The target is a Mor transcription activator domain-containing protein from Enterococcus: MAYQNAFELLPEEIVKEIQKYVNSTILYIPKRSTERLPWGSKTASKELLRQRNQQIYQEYQLGKSTRELAGSYYMDIKSIQRIIRTIKKQC

The starting binder is an antibody Fv: VH: QVQLVQSGAEVKKPGASVKVSCKASGYTFTDYYMHWVRQAPGQGLEWMGRIEPWDGDTKYAPRLQDRVTMTRDTSTSTVYMELSSLRSEDTAVYYCARIGFSGEDYWGQGTTVTVSS VL: DVVMTQSPLSLPVTLGQPASISCKSSQSLLVGGYGYALNWFQQRPGQSPRRLIYWASKRVSGVPDRFSGSGSGTDFTLKISRVEAEDVGVYYCMQNLDGRLTFGQGTRLEIK

The predicted pose of the binder on its target:
């Protein structure tokens, strides 16, 4: 799973409020309750995984090592290699 | 600490083949793919291709695809580049290089290949 | 196939003066979320190349701040604010958009 820097996404004041409770960690921010995905919850999860895997492959093509990718996405190297092999078969 | 050490200079006749080695040390060999880049005398840099050491997969420059083969030996942390049907135009210095996503790069010392009758 | 075109190919510069090298690609080098897949390399006489700039404008660690890169789309520039004697060599732009590398022809920088 890829992560993004909170300072790049949120106002500094909001990040500082979050830092009162947690620090140096990764947070999952769920979708707002007003966003509807009733039958599409599994489809949304599949799409997020597909987008993650495409990003992994793009970074790999740009010179990121399998070890760097494993660290960035909190995955083992074998899982990164499997994703890369799978995408290569589809190309 | 990362080092790429290449095999020595070669003199070949037209029509022969040459195989240049590049031994990697100072990092986990299978984590990073390796590029081969050559440079004819007085000329610019020409990318030849790359190899992924963990599975041996390769991509080659279209101009060389019919004549170049890249392989690796994970037990010795060594990549090889073989160029067949040599021509005088193949006279060059051949480099292996690890060119990373985050700016750092490492190059071998270069291997001079001379093709002359 | 991405073609990289440099100008000028020869650049005589007076010591202490600025230098500027242009690089054009035959297609956009934009990578969403990251910037432009454009790199600058230096090759000093008798040495292997080394990377100076990646992502069009990021300096590699240890590269002096007199080197800077800029540009967008297909048009990129390497600048040396004050040329020093150690800057003599050939400079190459290189694209790495899809894991295939393409170099420009090179710009030979010489000091008068």
């Amino acid at each position: 799973m890829a992560y993004q820097n909170a300072f790049e996404l949120l106002p500094e004041e909001i990040v500082k409020e979050i830092q009162k409770y947690v620090n140096s960690t990764i947070l999952y921010i769920p979708k707002r309750s007003t966003e509807r995905l009733p039958w599409g919850s599994k489809t949304a999860s599949k799409e997020l995984l597909r987008q993650r895997n495409q990003q992994i492959y793009q970074e790999y093509q740009l010179g990121k090592s399998t070890r760097e990718l494993a660290g960035s996405y909190y995955m083992d190297i074998k899982s990164i290699q499997r994703i890369i092999r799978t995408i290569k078969k589809q190309c | 600490q990362v080092q790429l050490v290449q095999s020595g200079a070669e003199v070949k006749k037209p029509g022969a083949s040459v195989k240049v080695s590049c031994k990697a040390s100072g990092y986990t060999f299978t984590d990073y793919y390796m590029h081969w880049v050559r440079q004819a005398p007085g000329q610019g840099l020409e990318w030849m291709g790359r190899i992924e050491p963990w599975d041996g997969d390769t991509k080659y420059a279209p101009r060389l695809q019919d004549r170049v083969t890249m392989t690796r030996d994970t037990s010795t942390s060594t990549v090889y580049m073989e160029l067949s049907s040599l021509r005088s135009e193949d006279t060059a210095v051949y480099y292996c290089a690890r060119i990373g996503f985050s700016g750092e790069d490492y190059w071998g010392q270069g291997t001079t290949v001379t093709v002359s009758s | 196939d991405v073609v990289m075109t440099q100008s000028p190919l020869s650049l005589p510069v007076t010591l202490g003066q600025p230098a500027s090298i242009s690089c054009k690609s035959s297609q956009s080098l934009l990578v969403g979320g990251y910037g432009y897949a454009l790199n600058w390399f230096q090759q000093r006489p008798g040495q292997s190349p080394r990377r100076l700039i990646y992502w069009a404008s990021k300096r590699v660690s240890g590269v002096p701040d007199r080197f800077s890169g800029s540009g967008s789309g297909t048009d990129f520039t390497l600048k040396i604010s004050r040329v020093e004697a150690e800057d003599v060599g050939v400079y190459y732009c290189m694209q790495n958009l899809d894991g295939r590398l393409t170099f420009g022809q090179g710009t030979r920088l010489e000091i008068k």

The site centres on a short target loop, G63 to S65, and its flanking helices, which carry E59, Y60, Q61 and L62 on one side and T66 and R67 on the other. A further helical stretch supplies Q81, R85 and K88.

Binder residues are marked VH or VL, and unmarked residues belong to the target. Numbering runs sequentially along each chain, without an antibody scheme. Each candidate is built on and compared with the parent sequence, the best design so far. Nothing here is measured: structures and effects on binding are all model predictions.

## Candidate 1

Problem: Does binding get worse or better with VH T28Y + VH I99R?

Solution: Worse, most likely. In the parent sequence, VH T28 in CDR-H1 only grazes R67, and VH I99 in CDR-H3 only grazes G63. The candidate cannot be placed reliably on the target, so no new contacts explain the drop.

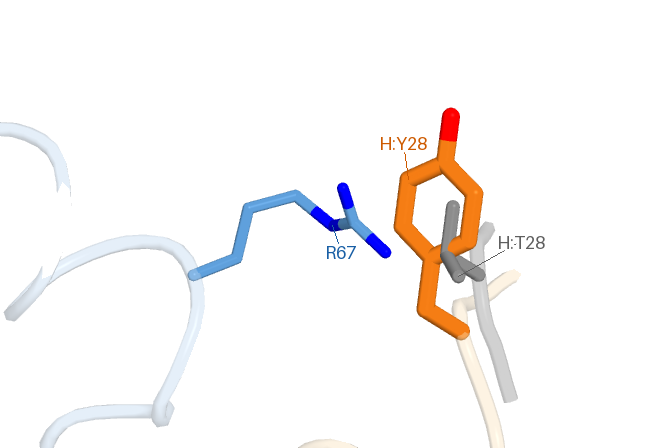
VH T28Y near R67, with the old side chain gray, the new one orange and the target blue. These views use one predicted model apiece and draw its polar contacts as dashes; only those that persist from model to model count as bonds in the text.

## Candidate 2

Problem: Is binding preserved with VH D31E + VH Y32N?

Solution: Preserved and improved, the model predicts. In CDR-H1, VH E31 keeps the salt bridge to R67 and the backbone pairing with T66, adding contact with S65 and a second hydrogen bond to T66. VH N32 rests against S65 as the tyrosine did, and also hydrogen-bonds to the G63 backbone. These bonds may outweigh VH Y33 losing its G63 contact and its bond to the Y60 backbone. Both mutations enter the parent sequence.

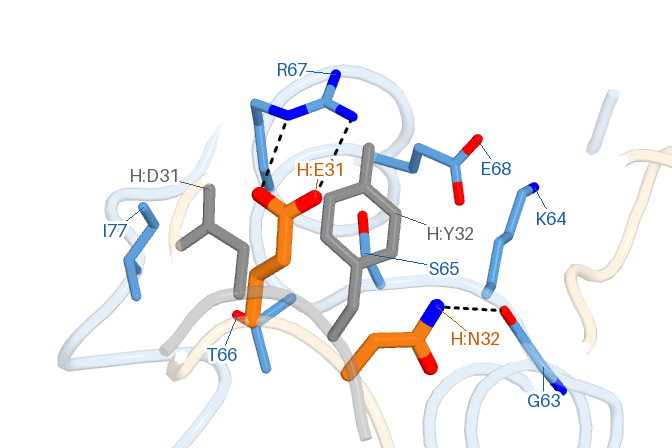
VH D31E + VH Y32N beside G63, S65, T66 and R67.

## Candidate 3

Problem: Is the interaction likely to be reinforced by VH N32Y + VH R98P?

Solution: No, likely undermined, and badly. Restoring tyrosine removes the bond to G63, and VH E31 loses its added contacts. Proline removes the positive charge of VH R98 from beside R67, which sounds helpful, but it may distort the base of CDR-H3.

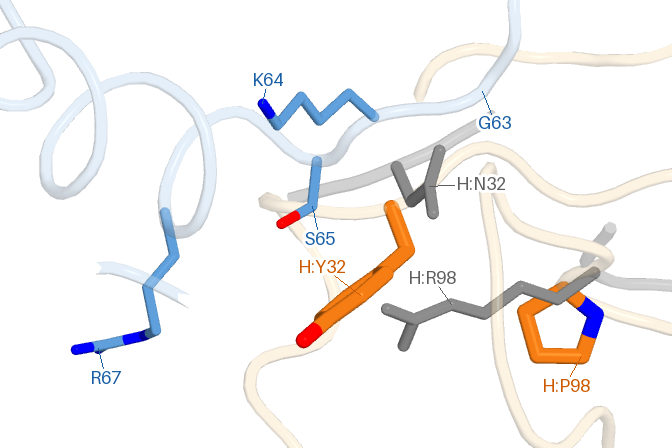
VH N32Y + VH R98P with G63, S65 and R67.

## Candidate 4

Problem: Could you say whether VH N32Y + VH Y33F is favourable for binding?

Solution: No, it is predicted to be unfavourable. The bond to G63 and the added VH E31 contacts disappear again, while VH F33 keeps touching Y60 and picks up G63. The milder drop hints that proline added to the previous candidate's trouble.

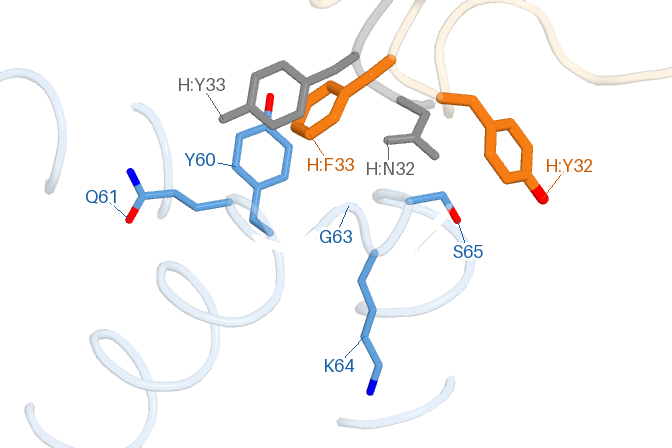
VH N32Y + VH Y33F with Y60, G63 and S65.

## Candidate 5

Problem: After VH E52I + VH D55S, does the antibody bind more or less avidly?

Solution: Much less avidly, the model suggests. Both CDR-H2 acids form salt bridges with K88, and VH E52 also hydrogen-bonds to Y60. Isoleucine retains only packing against Y60, and serine makes no lasting contact. Removing two of the lysine's three acidic partners is a plausible cause.

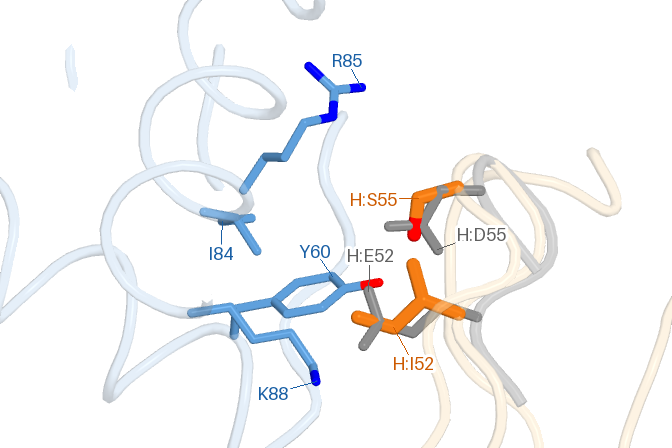
VH E52I + VH D55S near Y60, R85 and K88.

## Candidate 6

Problem: Does VH E31F + VL Y34M raise, lower or preserve binding?

Solution: It lowers predicted binding sharply. VH F31 lies against R67 and I77 but cannot form the salt bridge. In CDR-L1, VL M34 touches Q58, E59 and L62 but lacks the tyrosine's hydrogen bond to E59. Extra nonpolar contact seems a poor exchange for these polar links.

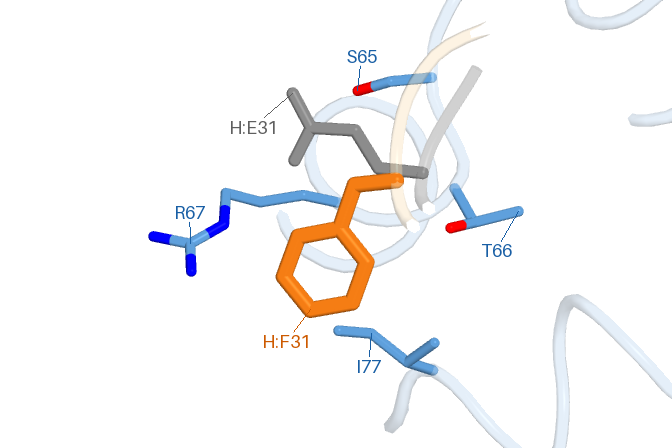
VH E31F among S65, T66, R67 and I77.

## Candidate 7

Problem: Is binding worse or better with VH F101S + VL D98G?

Solution: Worse, most likely. In CDR-H3, VH F101 covers E59, L62, G63 and K64. Serine keeps the backbone bond with G63 but no longer reaches E59 or L62. In CDR-L3, VL G98 retains the backbone bond to Q61. Lost ring packing may be the cost, despite a new bond from VL N96 to the L62 backbone.

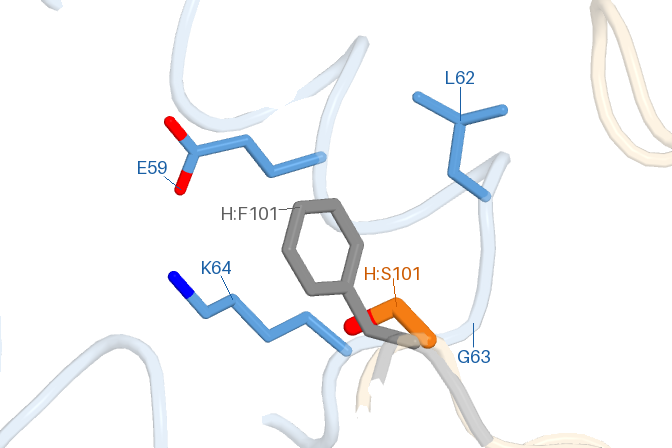
VH F101S with E59, L62, G63 and K64.

## Candidate 8

Problem: Is binding preserved with VH D57Y + VL D98L?

Solution: Yes, essentially preserved in the model. VH Y57, in CDR-H2, replaces a salt bridge to K88 with packing against it. VL L98 still bonds to Q61 through its backbone, which needs no particular side chain. Neither acid looks indispensable, but the parent sequence stays unchanged.

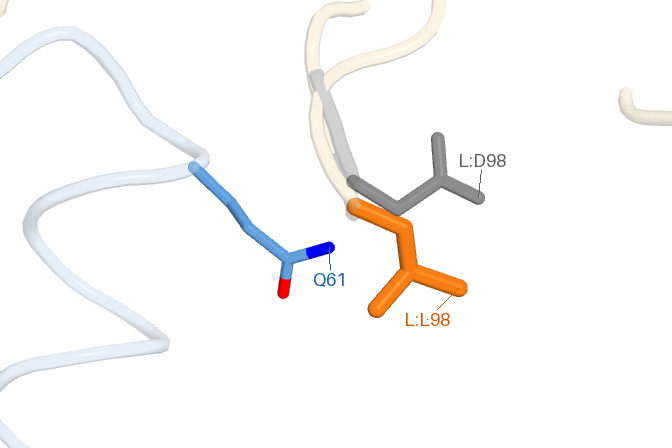
VL D98L beside Q61.

## Candidate 9

Problem: Is VH W54D + VL D98E likely to reinforce the interaction?

Solution: Yes, the model expects it to. VH W54 hydrogen-bonds to Y60 and leans on Q81, I84 and R85. Aspartate trades all that for a salt bridge with R85, plausibly a better match for this basic helix. VL E98 keeps the backbone bond to Q61, while VH E31 loses its second bond to T66. Both mutations are carried forward, their separate contributions unknown.

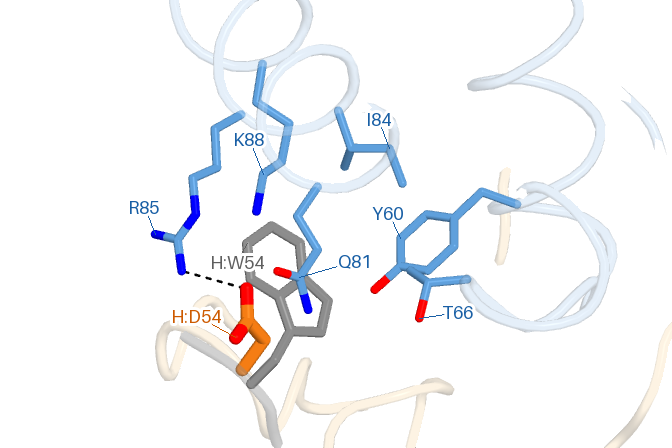
VH W54D with Y60, Q81, I84 and R85.

## Candidate 10

Problem: Is VL N96D + VL G99N a favourable change for binding?

Solution: No, strongly unfavourable by prediction. VL N96 only brushes Q61 and L62, and aspartate brushes just L62. VL N99 keeps the glycine's backbone pairing with Q61 and adds packing, but VL E98 loses its bond there and VH F101 loses contact with E59. Replacing glycine may strain CDR-L3.

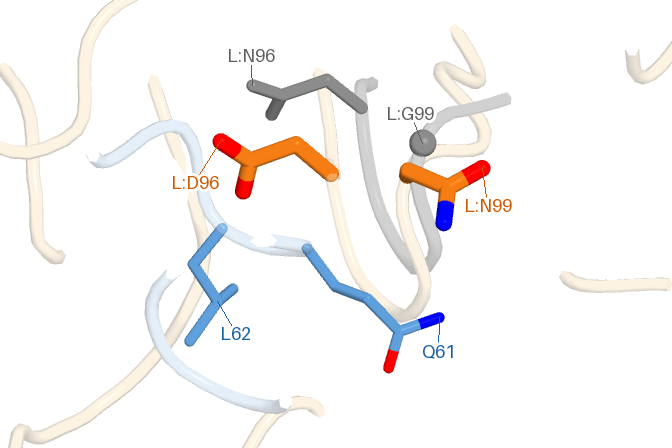
VL N96D + VL G99N near Q61 and L62.

## Candidate 11

Problem: After VH D54N + VH G100L, is binding more or less avid?

Solution: Less avid, according to the model. Neutral VH N54 swaps the R85 salt bridge for a hydrogen bond to Q81. VH L100, like the glycine, hardly meets L62 or G63, and the VL G99 bond with Q61 disappears. Lost charge pairing and a disturbed CDR-H3 could both contribute.

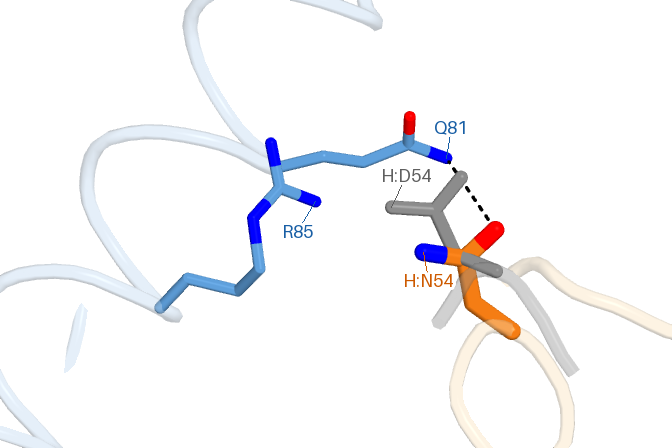
VH D54N with Q81 and R85.

## Candidate 12

Problem: Does VH E31K + VH D57R raise, lower or preserve binding?

Solution: It greatly lowers predicted binding. Two acids that pair with R67 and K88, respectively, become positively charged. No dependable bound structure emerges, so repulsion is an inference from the parent's contacts.

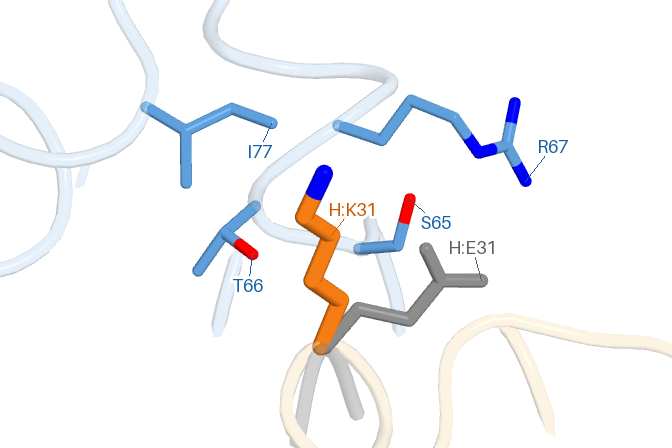
VH E31K overlaid on the parent's pose, near S65, T66 and R67.

## Candidate 13

Problem: Does binding get worse or better with VH D57V + VL G99N?

Solution: Far worse, most likely. Valine gives up the salt bridge and scarcely reaches K88. VL N99 again presses against Q61 while VL E98 loses its bond there. Two large drops now share VL G99N, which casts suspicion on it, though neither isolates it.

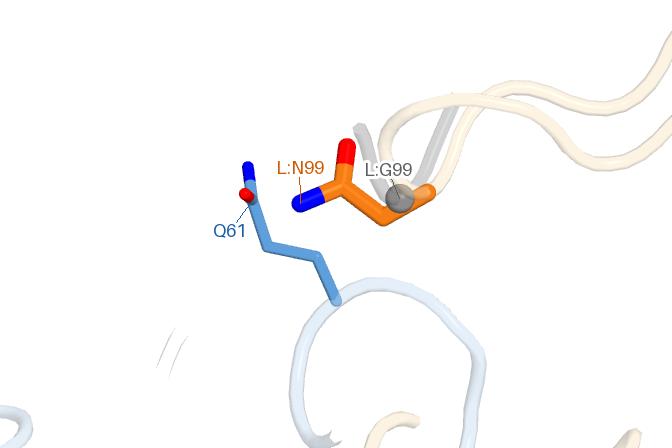
VL G99N beside Q61.

## Candidate 14

Problem: Is binding preserved with VH E52Y + VL E98N?

Solution: No, it is predicted to be much reduced. The candidate's placement is too uncertain to read contacts from. VL position 98 bonds to Q61 through its backbone and has tolerated leucine, so the likelier culprit is a bulky ring replacing the acid that links Y60 and K88.

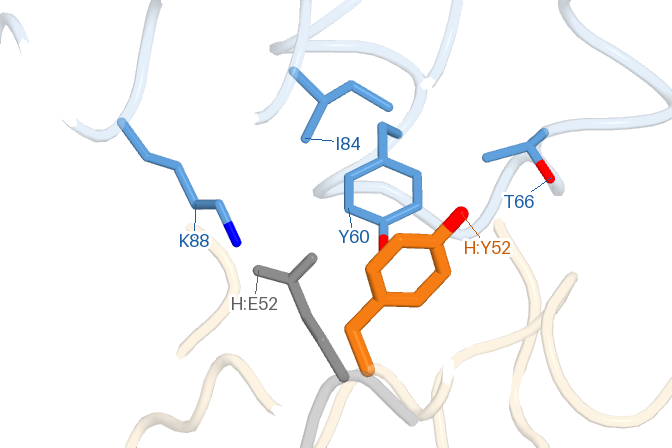
VH E52Y overlaid on the parent's pose, near Y60 and K88.

## Candidate 15

Problem: Is the interaction likely to be reinforced by VH E31Y + VH I99R?

Solution: No, likely severely undermined. Tyrosine removes the acid paired with R67, and arginine adds bulk and charge where isoleucine just skims G63. As in candidate 1, which shares VH I99R, the model finds no convincing complex, so the mechanism remains uncertain.

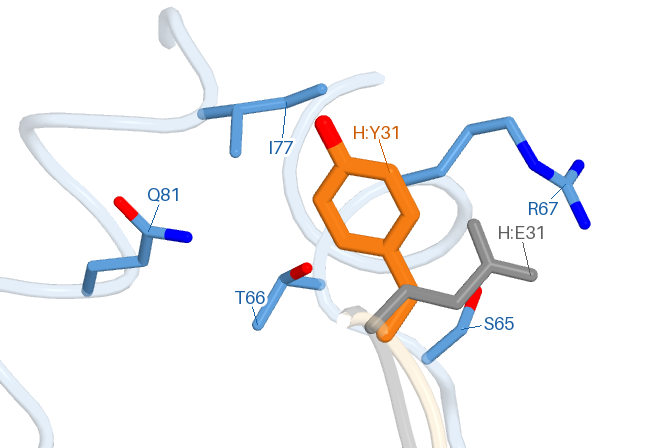
VH E31Y overlaid on the parent's pose, near T66, R67 and I77.

## Candidate 16

Problem: Could you say whether VH E52F + VH D54Y favours binding?

Solution: No, the prediction is strongly unfavourable. VH F52 sits against Y60 and T66 but loses the Y60 hydrogen bond and the K88 salt bridge. VH Y54 bonds to Q81 instead of pairing with R85. The rings find contacts, yet apparently cannot replace the two charges.

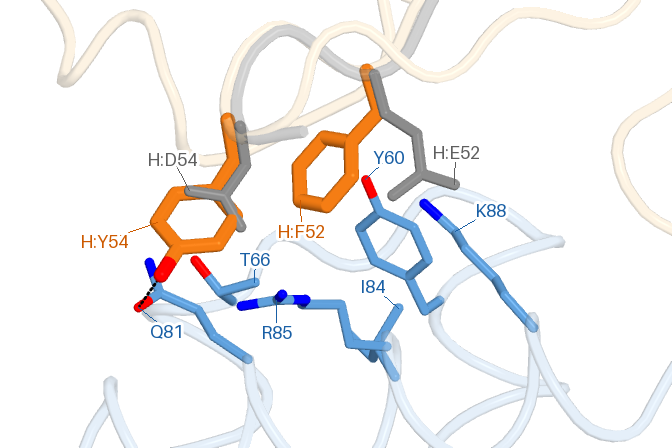
VH E52F + VH D54Y with Y60, T66, Q81, R85 and K88.

## Candidate 17

Problem: After VH N32T + VH E52D, does the antibody bind more or less avidly?

Solution: More avidly, the model suggests. The shorter VH D52 keeps the Y60 hydrogen bond and K88 salt bridge. It stops packing against that lysine, while VH D57 starts to. VH T32 retains contact with S65 but drops the bond to G63, so that bond is evidently not essential. The acids may fit better around K88, though the contacts do not clearly explain the gain. Both mutations join the parent sequence.

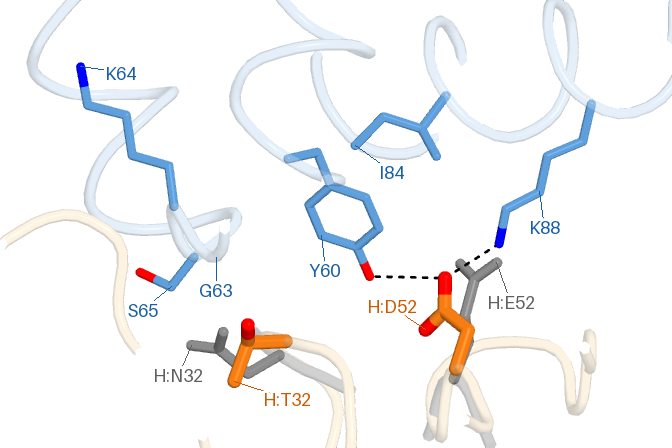
VH N32T + VH E52D with Y60, G63, S65 and K88.

## Candidate 18

Problem: Does VH D55E + VH F101N raise, lower or preserve binding?

Solution: It lowers predicted binding steeply. The longer VH E55 rests against R85 instead of pairing with K88. VH N101 loses contact with E59, and its backbone bond shifts from G63 to L62. VL N96 gains a bond to L62, but VL E98 loses its bond to Q61. Either mutation could be responsible.

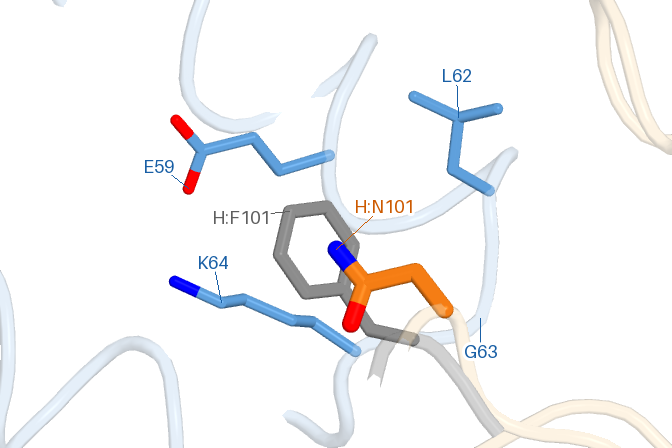
VH F101N with E59, L62, G63 and K64.

## The resulting design

Candidate 17 is the overall best, with predicted binding far better than the start. It carries VH D31E + VH Y32T + VH E52D + VH W54D + VL D98E.

Its sequence is: VH: QVQLVQSGAEVKKPGASVKVSCKASGYTFTETYMHWVRQAPGQGLEWMGRIDPDDGDTKYAPRLQDRVTMTRDTSTSTVYMELSSLRSEDTAVYYCARIGFSGEDYWGQGTTVTVSS VL: DVVMTQSPLSLPVTLGQPASISCKSSQSLLVGGYGYALNWFQQRPGQSPRRLIYWASKRVSGVPDRFSGSGSGTDFTLKISRVEAEDVGVYYCMQNLEGRLTFGQGTRLEIK

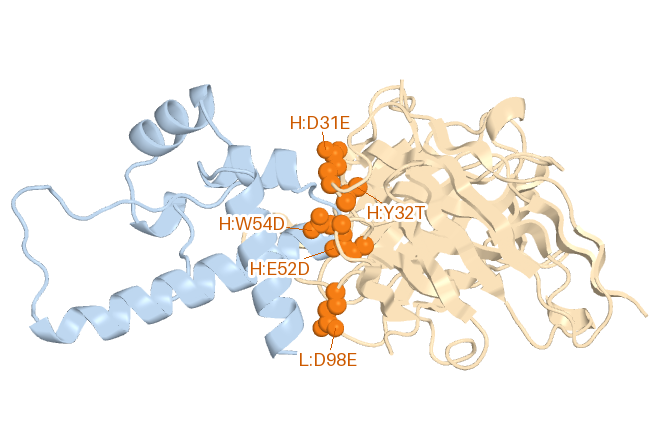
The whole final complex, with the target pale blue, the binder pale orange and side chains that differ from the start as orange spheres.

## What this target wants

The predictions favour acids facing the target's basic residues: VH E31 at R67, VH D54 at R85, and VH D52 and VH D55 at K88, with VH D52 also bonding to Y60. Reach seems to matter alongside charge. VH D57 completes the cluster, although a candidate with tyrosine there holds level.

Around the central loop, they favour a small polar residue at VH position 32 and the aromatic ring of VH F101. VL Y34 supplies a hydrogen bond to E59. VL positions 98 and 99 hold Q61 through their backbones, the first accepting several side chains and the second apparently best left as glycine.

Every candidate changes two residues, so these individual preferences remain inferences. With that caution, the predictions argue against positive or aromatic residues at VH position 31, uncharged replacements at VH position 52, and proline or added bulk across VH positions 98 to 100.